Q: The target is a DNA alkylation repair enzyme from the Parcubacteria group, possibly just one domain of it.

Target sequence: MDLAEIRKVLKKEANEKVKASFAKSILSAKKIYGVKVLALNNIAGKMKETNFNLVEKLWESKRFEEQLLAVKILGNFANKDPEQAIKLVEKFSKDISDWVVCDTLATQGIRKIAKTKQKEIFALSKKYISSKNLWQRRFAAVLLIELNRSGFDKKEIKKLAEKIKDDKEPYIKKAIIWLDKELKKY

Starting minibinder: SDDELTPDELDAIESFILRFMPDDAVEEFRRAARAGRANASYVRRFFDTRFGPELFDFDPNNVDDYFYDL

Predicted starting complex, target first:
């Protein structure tokens, strides 16, 4: 599917009731079509080839569902070019405005390379854990959750997470609670 | 019963809503779970009143997969 075909599907699936629900619950700074996440998953599942140019074009639209779809497609093909995937994940982290895109980027976006690129992903978390940007701090914290799932050293995760233990932002406090629960599973 | 949720399923739902919901919504869920009121029907209504079914097509039989990834 190319960009024009994807946008035709998004316009067809767009629903005003869904749009209103997303606007209330997600609080994104981005424009919203009103497309169910299950429909986005179906579009991403139809992509059979790596196309990072398409991923960047979807992201640059600054529309919520296109950015979420860009992350899902990127994650599906991240292992085909891990260096480029990490570059795009870092670039995208700078333009997050909601928890859905944030968490999807930090989990699904890097999952296929989380084990083989543990050092690079940890360095990315370390780079942004103290960012002035709320969403980059949450992104950095959620990267530690995905690294823990990949078997990365829990001592290193806990040491880095200390930098945000007293963070005043509710979304960062919630990320810490989530990380603490994940670290206790084993 | 198909409507009942196990303690593990309730913990997975709590862990998911902790990621983003306001504290009063999380506490409301916790109270319902402790009182034995948080069955599958309750959880559907809890999400529907806050997000609408369009964001979360909740399936109580697939809670772990659903709540880790959107």
């Amino acid at each position: 599917m190319d960009l024009a075909e994807i946008r035709k599907v998004l316009k067809k699936e767009a629903n005003e009731k869904v749009k209103a629900s997303f606007a209330k619950s997600i609080l994104s700074a981005k424009k919203i079509y009103g497309v169910k996440v299950l429909a986005l998953n179906n579009i991403a599942g139809k992509m059979k080839e790596t196309n990072f140019n398409l991923v960047e074009k979807l992201w640059e639209s600054k529309r919520f569902e296109e950015q979420l779809l860009a992350v899902k497609i990127l994650g599906n093909f991240a292992n085909k070019d891990p260096e480029q995937a990490i570059k795009l994940v870092e670039k995208f982290s700078k333009d997050i405005s909601d928890w859905v895109v944030c968490d999807t980027l930090a989990t699904q976006g890097i999952r296929k390379i989380a084990k083989t690129k543990q050092k690079e992903i940890f360095a990315l978390s370390k780079k942004y854990i103290s960012s002035k940007n709320l969403w980059q701090r949450r992104f950095a914290a959620v990267l530690l959750i995905e690294l823990n799932r990949s078997g990365f050293d829990k001592k290193e995760i806990k040491k880095l997470a200390e930098k945000i233990k007293d963070d005043k932002e509710p979304y960062i406090k919630k990320a810490i609670i989530w990380l603490d629960k994940e670290l206790k599973k084993y | 019963s198909d409507d009942e949720l196990t303690p593990d399923e309730l913990d997975a739902i709590e862990s998911f809503i902790l990621r983003f919901m306001p504290d009063d919504a999380v506490e409301e869920f916790r109270r319902a779970a402790r009182a034995g009121r948080a069955n599958a029907s309750y959880v559907r209504r809890f999400f529907d009143t806050r997000f609408g079914p369009e964001l979360f097509d909740f399936d109580p039989n697939n809670v772990d997969d659903y709540f880790y990834d959107l």

All structures and binding outcomes here are computed, not measured.

The first mutant puts proline in place of binder Arg19 and leucine in place of Glu54. Arg19 forms a salt bridge with target Asp103, a backbone hydrogen bond with Arg138 and a contact with Trp178; Glu54 rests against target Val18 and Lys36. Is this favourable or unfavourable for predicted binding?

A: Strongly unfavourable. The mutant has no reliable modelled placement. Proline cannot pair with Asp103 and probably disrupts the binder's first helix, though the leucine may contribute too.

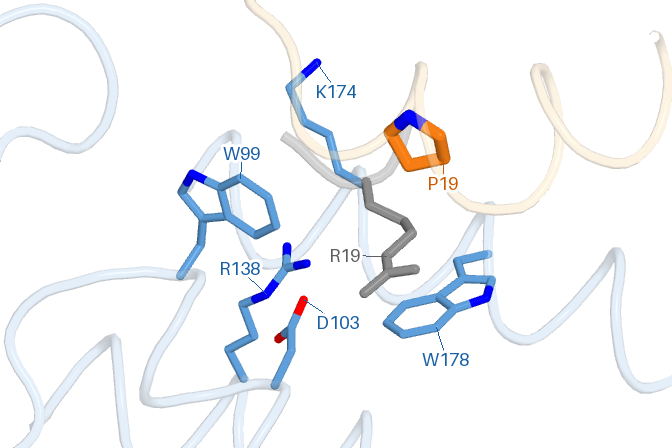
Proline in place of Arg19, overlaid on the parent's pose near target Asp103, Arg138 and Trp178, with the old side chain gray, the new one orange and target residues blue. Here and below, any dashes link polar atoms that lie close in one sampled model; only those that persist from model to model count as bonds in the text.

Q: Would glutamine in place of binder Arg50, with arginine in place of Tyr68, help or hurt? Arg50 only grazes target Ser25, while Tyr68 lies against target Arg111 and Arg149 and hydrogen-bonds to Glu146 and Arg149.

A: Hurt, according to the prediction. The binding arrangement becomes uncertain, so there are no new contacts to explain the loss or assign it to either mutation.

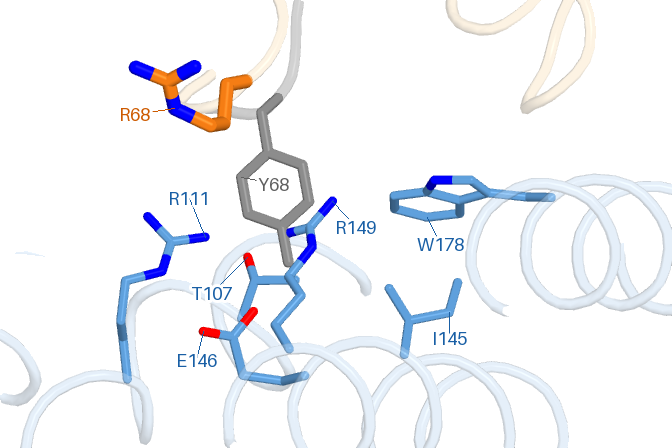
Arginine in place of Tyr68, beside target Arg111, Glu146 and Arg149.

Q: Take lysine in place of binder Arg19, the partner of target Asp103, and threonine in place of Asp69, which touches target Gln108 and pairs with Arg111. True or false: this binds less well than the parent.

A: True; predicted binding is far worse, with no dependable pose. Threonine lacks the charge to pair with Arg111. Lysine stays positive, but may be a poor substitute for arginine's flat, multiply hydrogen-bonding tip.

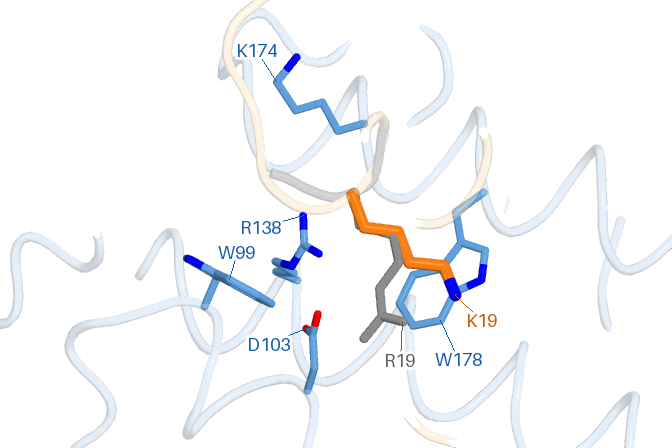
Lysine in place of Arg19, overlaid on the parent's pose near target Asp103 and Trp178.

Q: How should lysine in place of binder Glu54, with glutamate in place of Asp69, rank against the parent? The old residues meet target Val18 and Lys36, and Gln108 and Arg111, respectively.

A: Below it in predicted binding, and without a trustworthy placement. The new lysine may be repelled by target Lys36, or the longer glutamate may fit poorly against Arg111.

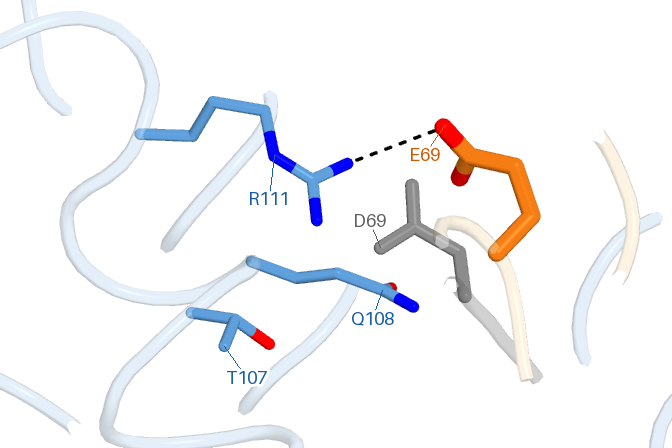
Glutamate in place of Asp69, near target Gln108 and Arg111.

Q: Is alanine in place of binder Phe20, with glutamate in place of Tyr68, favourable or unfavourable? Phe20 leans on target Trp99, and Tyr68 contacts target Arg111, Glu146 and Arg149.

A: Very unfavourable in the prediction, which finds no convincing pose. Both aromatic rings go at once. Alanine probably leaves Trp99 poorly covered, and glutamate might repel Glu146 despite the arginines nearby.

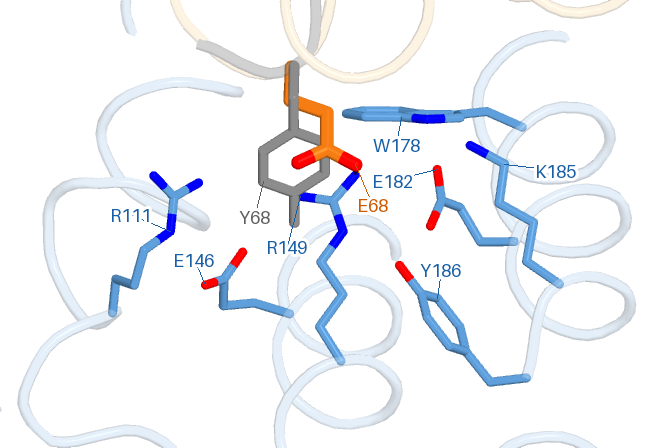
Glutamate in place of Tyr68, among target Arg111, Glu146 and Arg149.

Q: Would glycine in place of binder Arg19 and leucine in place of Phe20 help or hurt? These neighbours contact target Asp103, Arg138 and Trp178, and Trp99, respectively.

A: They are predicted to hurt badly, leaving the pose unresolved. Glycine gives up the salt bridge and tends to loosen helices, while leucine, though hydrophobic, may not match a flat ring against tryptophan.

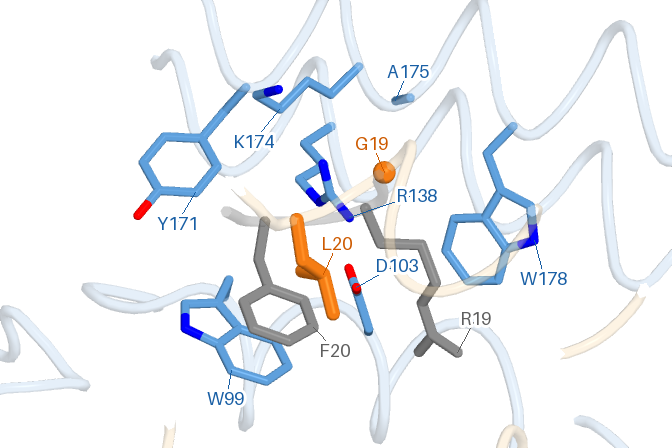
Glycine in place of Arg19 and leucine in place of Phe20, near target Trp99, Asp103 and Trp178.

Q: Consider isoleucine in place of binder Leu18, which only brushes target Lys174, Ile177 and Lys181, and glycine in place of Glu54, which sits against target Val18 and Lys36. True or false: this binds less well than the parent.

A: False; it is predicted to bind better and becomes the parent. Ile18 settles against target Ile177, and Gly54 makes a backbone-to-backbone hydrogen bond with target Val37. Binder Pro53 also gains contact with target Lys17 and Val18, and binder Ser15 nestles against Lys181. Glycine plausibly lets the loop approach more closely, though the isoleucine could matter as much.

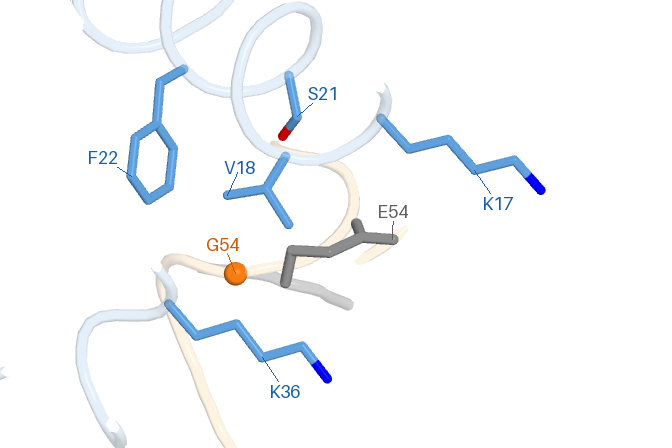
Glycine in place of Glu54, near target Lys17, Val18 and Lys36.

Q: How should lysine in place of binder Ile18, with glutamate in place of Leu55, rank? Ile18 touches target Ile177, and Leu55 sits among target Phe22, Ile26, Trp99 and Val100.

A: Far below the parent in predicted binding, with no credible placement. Both mutations bring charges to hydrophobic surfaces, where shedding water is likely to be costly.

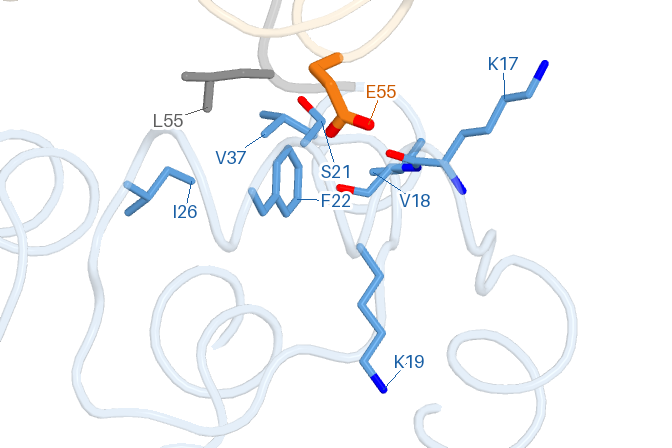
Glutamate in place of Leu55, overlaid on the parent's pose near target Phe22, Ile26 and Val37.

Q: Is tyrosine in place of both binder Gly52 and Gly54 favourable or unfavourable? Gly52 skims target Ser21, and Gly54 bonds to the backbone of target Val37.

A: Heavily unfavourable, as modelled, and no pose is well supported. The rings probably crowd a close-fitting loop, which may also need backbone angles that glycine adopts most easily.

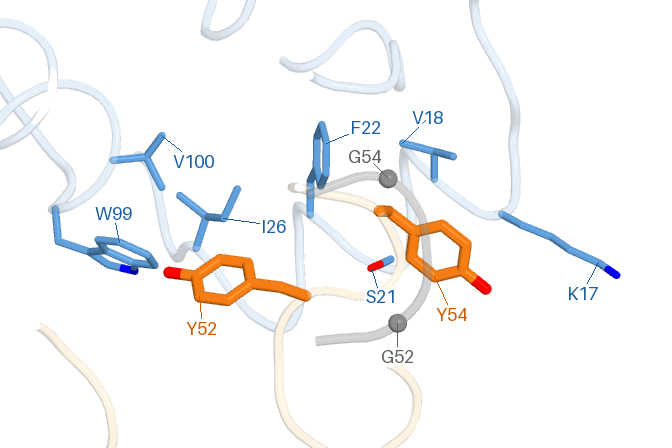
Tyrosine in place of Gly52 and Gly54, overlaid on the parent's pose near target Val18, Ser21 and Phe22.

Q: Would phenylalanine in place of binder Arg19, with glutamate in place of Leu55, help or hurt? Arg19 pairs with target Asp103 and touches Trp178, close to the like-charged Arg138; Leu55 occupies the hydrophobic patch around target Phe22.

A: The prediction is that they hurt greatly, with no settled pose. Phenylalanine would remove the repulsion from Arg138 but also the salt bridge, and glutamate again seems ill suited to that patch.

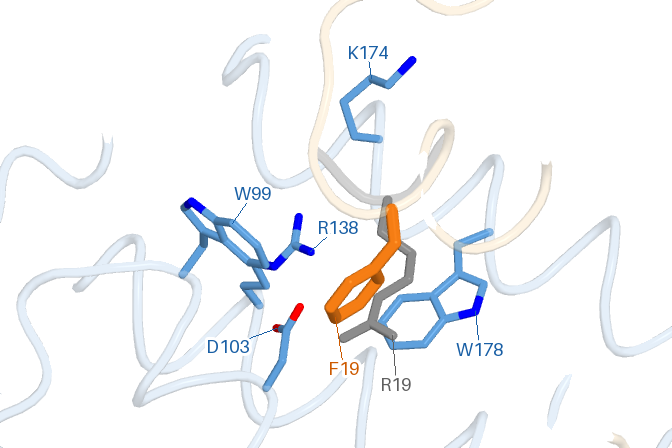
Phenylalanine in place of Arg19, overlaid on the parent's pose near target Asp103, Arg138 and Trp178.

Q: Now comes arginine in place of binder Met21, which has a backbone hydrogen bond with target Lys174, and phenylalanine in place of Leu55, which touches target Phe22, Ile26, Trp99 and Val100. True or false: this binds less well than the parent.

A: True; computed binding is much poorer, and the placement is doubtful. Arginine may be repelled by Lys174, and phenylalanine may be too bulky for the space leucine occupies.

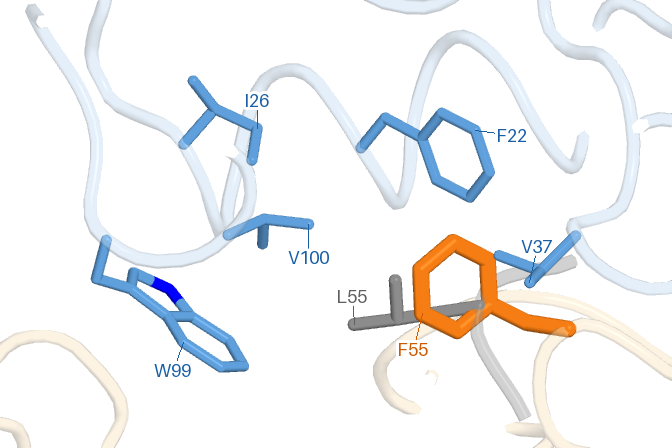
Phenylalanine in place of Leu55, among target Phe22, Ile26, Trp99 and Val100.

Q: How should threonine in place of binder Ser15, with arginine in place of Tyr68, rank? Ser15 touches target Lys181. Tyr68 now lies against target Thr107, Arg111 and Arg149 and hydrogen-bonds to Glu146.

A: Above the parent in predicted binding, so both mutations carry forward. Thr15 keeps the Lys181 contact, and Arg68 forms a salt bridge with Glu146 while lying against the like-charged Arg111 and Arg149. Binder Asp11 gains a salt bridge with target Lys185, and Leu55 loses touch with Trp99. The new charge pairs may help, but Arg68 also appeared in an earlier losing mutant, so its effect may depend on the accompanying changes.

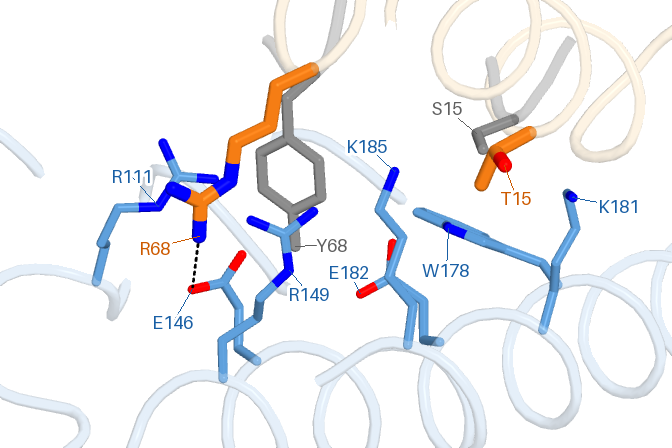
Arginine in place of Tyr68 and threonine in place of Ser15, with target Arg111, Glu146, Arg149 and Lys181.

Q: Is glutamate in place of binder Asp23, with alanine in place of Phe56, favourable or unfavourable? Asp23 pairs with target Lys174, and Phe56 rests on target Trp99.

A: Unfavourable, by prediction. Neither new residue holds a steady target contact. Binder Phe16 reaches Trp99, but Pro53 stops resting on target Ser21, and Arg68 loses Arg111 and Glu146. The lost salt bridges and the missing ring could each contribute.

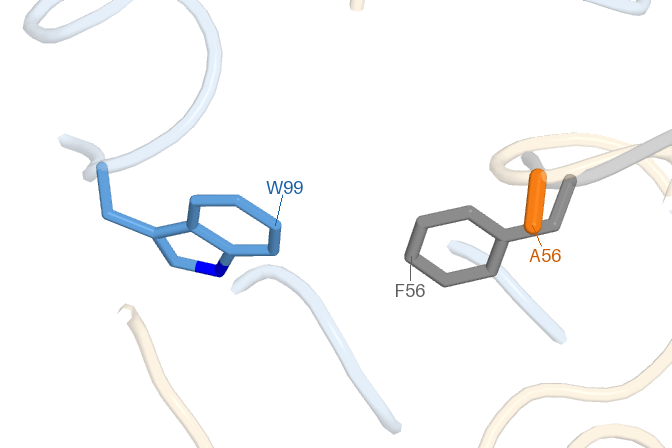
Alanine in place of Phe56, beside target Trp99.

Q: Would valine in place of binder Ile13, with alanine in place of Leu55, help or hurt? Ile13 has no lasting target contact, while Leu55 touches target Phe22, Ile26 and Val100.

A: They are predicted to help, making this the new parent. Val13 stays off the interface. Ala55 touches target Ser21 and Phe22 and makes a backbone hydrogen bond with Ser21. Binder Thr15, Phe16 and Phe51 gain contacts with target Trp178, Trp99 and Lys24 respectively, while Pro53 lets go of Val18 and Ser21. A small nonpolar residue may let the loop reseat, consistent with the losses involving glutamate and phenylalanine here, although valine could act indirectly.

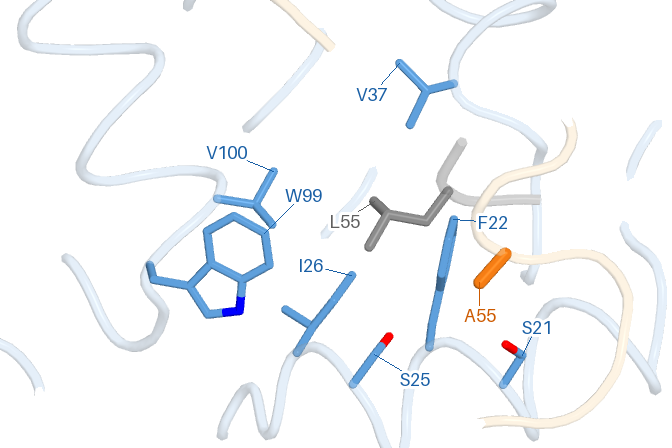
Alanine in place of Leu55, near target Ser21, Phe22, Ile26 and Val100.

Q: Take phenylalanine in place of binder Leu5, which has no steady target contact, and valine in place of Phe20, which leans on target Trp99. True or false: this binds less well than the parent.

A: True; it is expected to bind far less well. Phe5 makes no lasting contact. Val20 still touches Trp99, as binder Leu70 now does, but Phe51 loses target Lys24 and Ala55 no longer rests against Ser21. Valine probably covers the tryptophan less effectively than a ring.

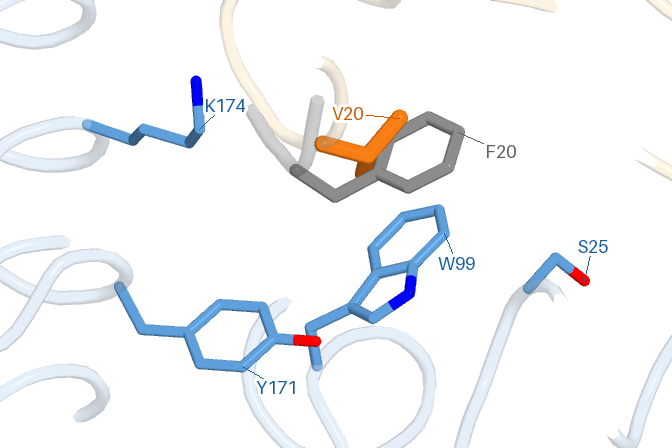
Valine in place of Phe20, near target Trp99, Tyr171 and Lys174.

Q: How should proline in place of binder Glu4, with valine in place of Phe20, rank? Glu4 has no steady target contact, and Phe20 lies against target Trp99.

A: Far below the parent in predicted binding. Pro4 stays off the interface, Val20 and Leu70 touch Trp99, and Phe51 again loses Lys24. Similar losses with different, non-contacting partner mutations point to Val20 as the likely cause.

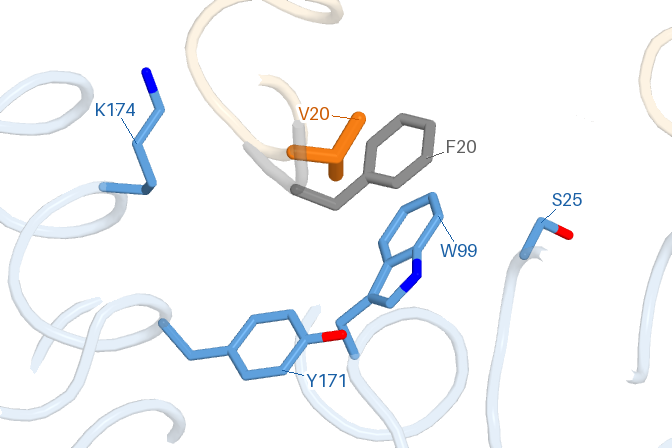
Valine in place of Phe20, with target Ser25, Trp99 and Tyr171.

Q: Which design is best overall?

A: The one carrying Val13, Thr15, Ile18, Gly54, Ala55 and Arg68. It is predicted to bind far better than the starting design, with a confidently modelled interface.

Its sequence is: SDDELTPDELDAVETFIIRFMPDDAVEEFRRAARAGRANASYVRRFFDTRFGPGAFDFDPNNVDDYFRDL

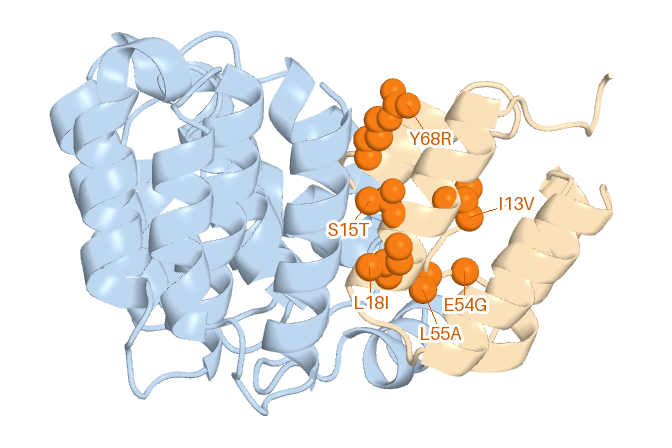
The final complex, with the target pale blue, the binder pale orange and side chains that differ from the start as orange spheres.

Q: What does this target want from a binder?

A: The predictions favour arginine at binder position 19, against target Asp103 and Trp178, and phenylalanine at 20, joining Phe16 on target Trp99. Along the first helix, they favour acidic residues at 11 and 14 facing target Lys181, with Asp11 also reaching Lys185, and Thr15 and Ile18 against target Trp178 and Ile177 respectively.

Near target Ser21 and Phe22, they favour a compact loop of Gly52, Gly54 and Ala55, flanked by Phe51 and Phe56 against target Ser25. Binder Asp57 and Asp69 supply negative charges for target Lys36 and Arg111, while Leu70 covers Val100. Arg68 is less certain, as it is not among the final modelled contacts.

They disfavour replacing Arg19, shrinking Phe20, crowding the loop at 52, 54 or 55, and placing charges at 18 or 55. Since the mutations all come in pairs, these preferences for individual positions remain inferences.